Engineer: The target is the flagellar protein FliJ from Rhodospirillales: MSGLDQLLRLQKWNLDEKRRQAADLEGLIQRLQGDVARLDAEVAREIEAARNDLQAARVLPPYRAVMASRRERLEQSIADVTIELDRVREEIAETFSDIKKTEQAIQLRQERRRQELARREQIVADEMGLEQHRRNRGKMDS

The starting binder is a nanobody: DVQLQESGGGLVQAGGSLRLSCAASGSDGSIEYAGWWRQAPGKEREFVARIILGSSTRLADSVKGRFTISIDSAENTLALQMNRLKPEDTAVYYCFAYVGGQYWGQGTQVTVSS

Folding the sequences together gives this model.
């Protein structure tokens, strides 16, 4: 196995690994976003309940302050994980570009080998034809 | 019903080391995103370090080269190794973790004396 073939296999394995990492990060973002939605739904229910319950209405302001803080931390987490996902996507693009360059190098090597084989076959054919010509001329002279 | 329990805080001389731990109990899942924040007296909470999916780490500039964050997946435990501690590292350290939801610990005191 040539060094280019080994490099290509490593590059493809690295690409697959980074694609899995990106999918995992995407899944984490989706779960965090779902948690924001669930938190918003809970807060909406507690606001509605407070319309009919004085005890619930009394504790609503400090409850909302706590939930706003939780929401902010979830949004910060989403932003932080999104930055990491963007970084992995850039690495995927770089690895894909490197794979294409390596594939082109392999293709050029294969084309050069085909051209060299064709050149060798032509040389052999020319030598066989020249030898045949010499033998035929020698038989006529003799 | 996930609970985060911090441990490993305490008093240490400047230049010393501490290892903080944060154990996640009550969850079947792995810690997917976790980290540490700290709050010094009279200051706002500030970011220290976080780790995503067990490997992607980021540390605050003030602790780069001195602190290391890791997850022990077998014990589902977040760790913060703190080396070359300085008096300005004195704070209450809070862990957070995403494990089927986002949770916070109650904090552990770290005091660095000169």

Where does it sit?

Analyst: Against a helical surface, where the target's L25, L28, L32, L74 and V81 lie among charged residues such as R31, R73, D80 and E84. Nanobody numbering is sequential along the chain. All structures and binding outcomes here are computed, not measured.

Engineer: The first round is S56P/Q102M. In CDR2, S56 hydrogen-bonds to the target's E84. In CDR3, Q102 rests on L74 and hydrogen-bonds to S77. Is binding better or worse?

Analyst: Better, by prediction, so this becomes the working design. P56 only grazes E84, while M102 contacts both L32 and L74. Methionine plausibly suits those leucines, though neither mutation is tested alone.

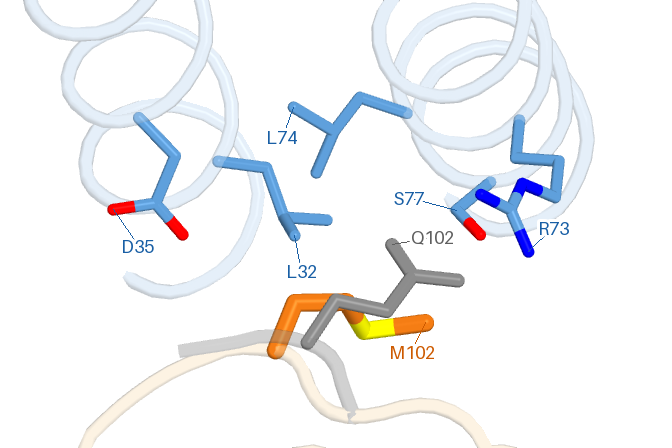
Q102M near L32, L74 and S77, with the old side chain gray, the new one orange and target residues blue. In every panel, a dashed line is a polar contact in that particular model; a bond that most other predictions lack is treated as absent in the text.

Engineer: R58K/M102Q changes the arginine salt-bridged to the target's D80 and the methionine against its leucines. Does that disrupt association?

Analyst: Yes, predicted binding drops, so the working design stays. Q102 regains the S77 hydrogen bond, but the pose shifts. K58 pairs with the target's E91 while nearing the like charge of K18, and the binder's Y33 loses its hydrogen bonds to S77 and D80. Those losses may explain the drop.

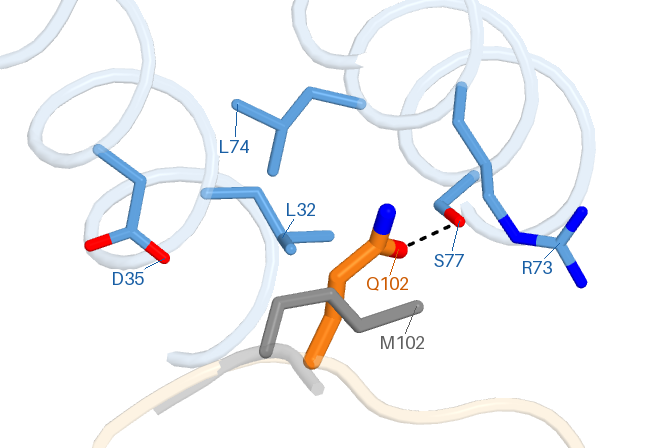
M102Q beside the target's L32, L74 and S77.

Engineer: With G54I/S55D, will the target be held less tightly? G54 skims its Q21, and S55 hydrogen-bonds to Q21 and E84.

Analyst: Yes, far less tightly in the model, which finds no reliable pose. Aspartate may repel E84, and isoleucine may strain a loop that needs glycine's flexibility.

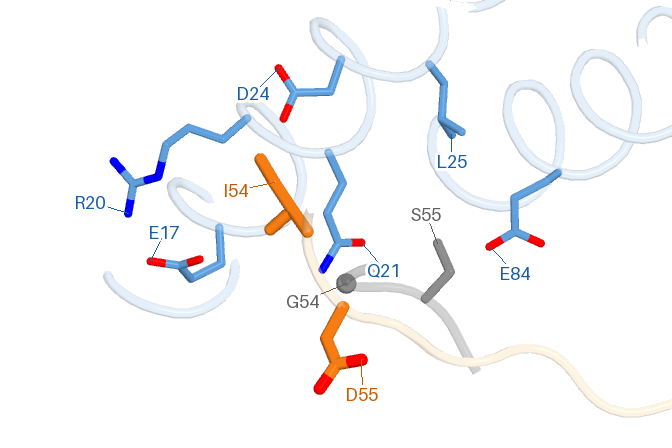
G54I/S55D near the target's Q21, D24 and E84.

Engineer: Next is I52F/Y98M. I52 lies against the target's L25, V81 and E84, and Y98 covers L28, R31 and L32. Would you order it?

Analyst: No, predicted binding is much worse, with no dependable placement. Both replacements are hydrophobic, so shape may be the problem, perhaps a ring too bulky for position 52.

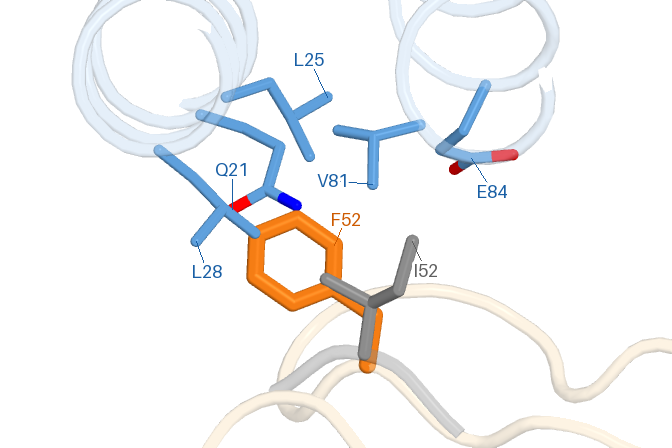
I52F laid onto the earlier pose, near the target's L25, V81 and E84.

Engineer: Does Y33F/L53R disrupt association? Y33 in CDR1 contacts the target's L28, S77 and V81 and hydrogen-bonds to S77 and D80. L53 has no steady partner.

Analyst: Yes, association is predicted to weaken. F33 keeps the packing but lacks the hydroxyl for those hydrogen bonds. R53 adds a backbone hydrogen bond with Q21, which apparently does not compensate.

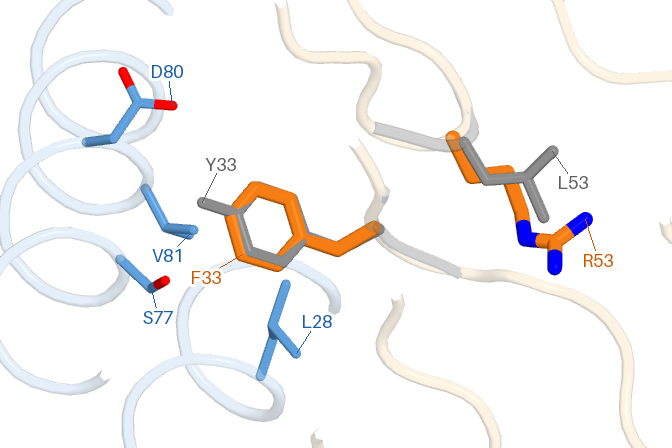
Y33F/L53R, shown with the target's L28, S77, D80 and V81.

Engineer: Y33D/Y98I replaces both tyrosines, one at the target's D80 and V81, the other over L28, R31 and L32. Is the grip looser?

Analyst: Far looser, as modelled, and the pose is uncertain. Aspartate at 33 would remove the ring and put a negative charge near D80, though this pair alone cannot assign blame.

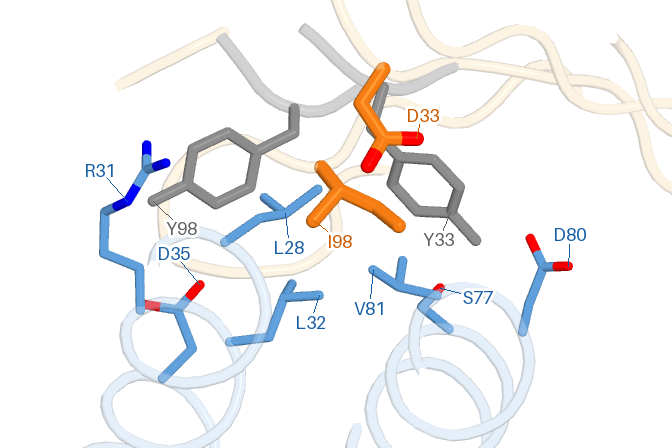
Y33D/Y98I laid onto the earlier pose, near the target's L28, R31, D80 and V81.

Engineer: Y33Q/Y98R changes the same tyrosines, with the same partners. Better or worse?

Analyst: Much worse in the prediction, with no convincing complex. Glutamine can hydrogen-bond but lacks the ring's broad surface, and R98 could repel the target's R31.

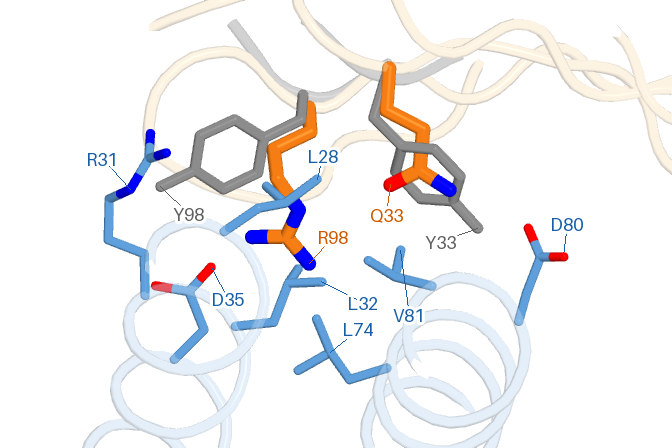
Y33Q/Y98R laid onto the earlier pose, near the target's R31, L32, D80 and V81.

Engineer: I52K/S55M alters the isoleucine against the target's L25, V81 and E84, and the serine bonded to Q21 and E84. Is association disrupted?

Analyst: Yes, severely, according to the model. The binder shifts, K52 forms a salt bridge with D24, and M55 contacts Q21 and L25. Other salt bridges appear, but position 52 leaves V81, and Y33 loses its hydrogen bonds. New charge pairs seem a poor substitute for that fit.

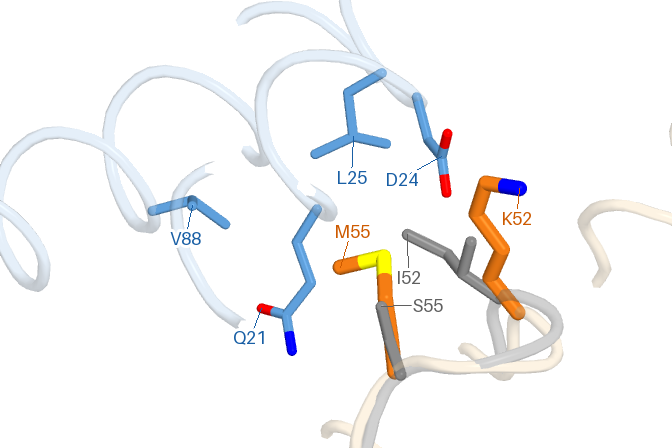
I52K/S55M near the target's Q21, D24 and L25, with the old binder laid onto the new pose.

Engineer: In P56L/Y98I, the proline hardly reaches the target's E84, while the tyrosine spans L28, R31 and L32. Will binding be less tight?

Analyst: No, it is predicted to be tighter, and this becomes the working design. The pose shifts: L56 reaches Q21, L25 and E84, I98 retains only L32, and the binder's W37 meets R73. Leucine's added coverage may drive the gain. Since Y98I is tolerated here, Y33D looks the likelier culprit in their earlier pairing.

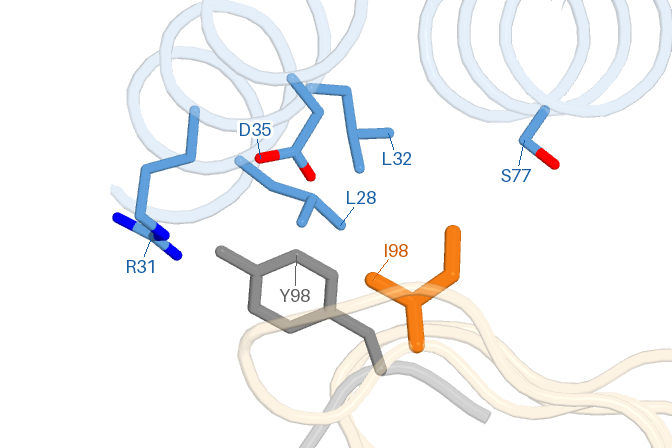
Y98I beside the target's L28, R31 and L32.

Engineer: What about ordering Y33R/L56Y? Y33 now lies on the target's S77, D80 and V81 and hydrogen-bonds to D80. L56 touches Q21, L25 and E84.

Analyst: Expect far worse binding, as the model cannot place it reliably. Arginine could pair with D80 but may not reproduce the ring's packing. Either mutation could be responsible.

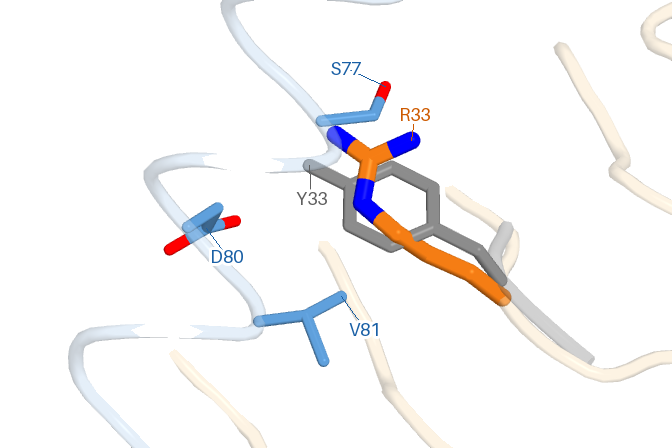
Y33R laid onto the earlier pose, near the target's S77, D80 and V81.

Engineer: Does R50Q/L53I disrupt association? R50 forms salt bridges with the target's D80 and E84, and L53 now sits against D24, L25 and L28.

Analyst: Yes, the predicted loss is large, with no trustworthy pose. Neutral glutamine cannot balance those acids, a likely cost, though isoleucine's different branching could also matter.

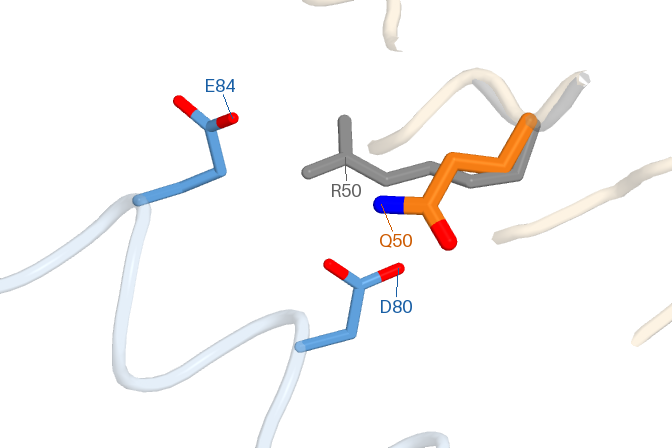
R50Q laid onto the earlier pose, facing the target's D80 and E84.

Engineer: G29A/E32N is in CDR1. G29 makes no lasting contact, while E32 touches the target's L28 and salt-bridges to R31. Less tight?

Analyst: Yes, far less by prediction, and no clear pose emerges. Asparagine is shorter and uncharged, so it would forfeit the salt bridge. Any effect of G29A is not explained by contacts.

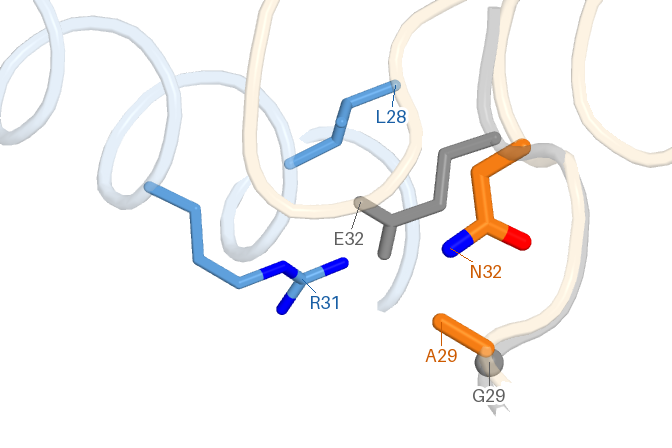
G29A/E32N laid onto the earlier pose, near the target's L28 and R31.

Engineer: L56Y/R58K changes the leucine on the target's Q21, L25 and E84, and the arginine paired with D80. Is binding better or worse?

Analyst: It is predicted to be better, making this the working design. Y56 hydrogen-bonds to Q21 and lies across L25, E84 and V88, while K58 only brushes D80. Tyrosine's reach plausibly outweighs the lost salt bridge. Both mutations appeared earlier in weaker variants, so partners and context matter, and suspicion falls more heavily on Y33R.

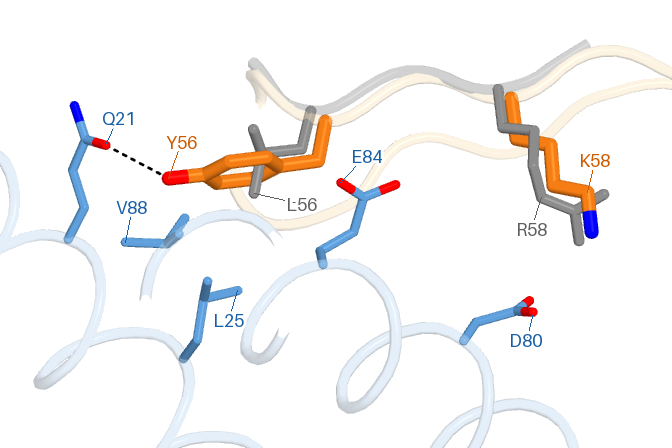
L56Y/R58K near the target's Q21, L25, D80, E84 and V88.

Engineer: E32N/I52L replaces the glutamate paired with the target's R31 and the isoleucine now against D80 and V81. Does it disrupt association?

Analyst: Yes, strongly in the model, leaving the placement unresolved. E32N is common to two large drops, which points toward the R31 salt bridge without clearing I52L.

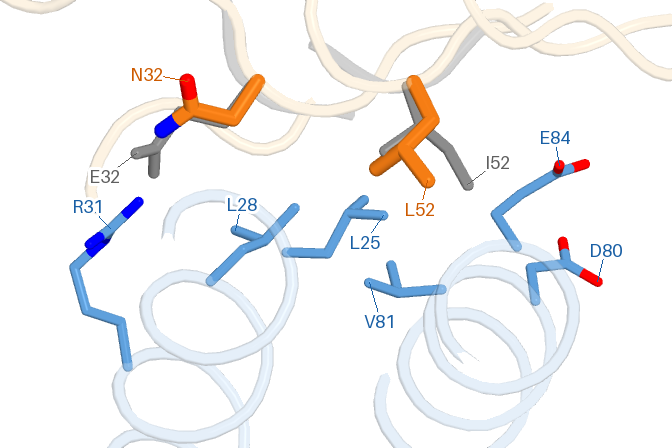
E32N/I52L laid onto the earlier pose, near the target's L28, R31, D80 and V81.

Engineer: R50K/I52V alters the arginine bridging the target's D80 and E84, and that same isoleucine. Will the hold be less tight?

Analyst: Yes, much less, as computed, with no credible pose. Lysine keeps the charge but may not span both acids as arginine's broad tip does, and valine may leave a gap at V81.

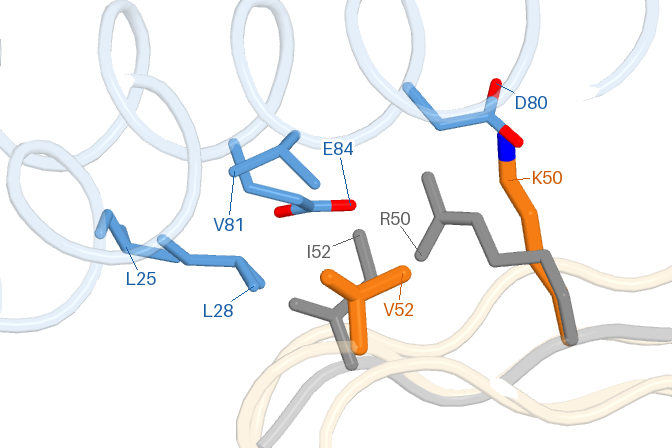
R50K/I52V laid onto the earlier pose, near the target's D80, V81 and E84.

Engineer: Which design is best overall?

Analyst: The one carrying S56Y/R58K/Y98I/Q102M. It is predicted to bind far better than the start, with a confidently modelled interface.

Its sequence is: DVQLQESGGGLVQAGGSLRLSCAASGSDGSIEYAGWWRQAPGKEREFVARIILGSYTKLADSVKGRFTISIDSAENTLALQMNRLKPEDTAVYYCFAIVGGMYWGQGTQVTVSS

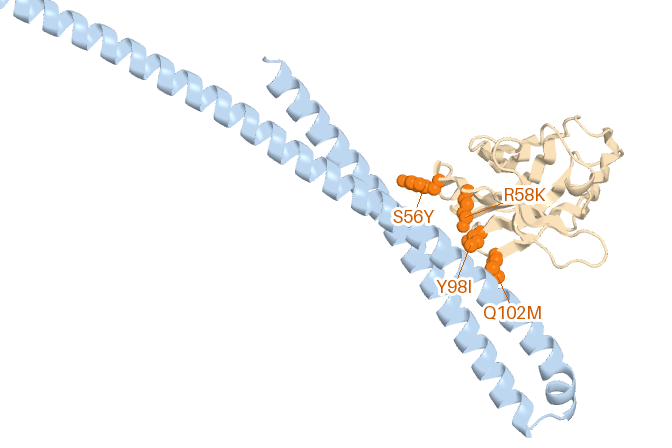
The final complex, with the target pale blue, the binder pale orange and side chains that differ from the start as orange spheres.

Engineer: What does this target want from a binder?

Analyst: The predictions favor arginine at binder position 50 for the target's D80 and E84, and glutamate at 32 for R31. They favor tyrosine at 33, with its ring on V81 and its hydroxyl bonded to R73 and D80, and another at 56, reaching Q21, L25 and V88.

Hydrophobic side chains complete the modelled interface: I52 at V81, L53 at L25 and L28, I98 at L32, and M102 at L74, with W37, F96 and W104 around R73.

Mutations come in pairs, so individual roles remain inferences. Still, the predictions argue against placing acids beside D80 or E84, removing the charges at 32 and 50, or replacing Y33 or I52, even with close chemical relatives.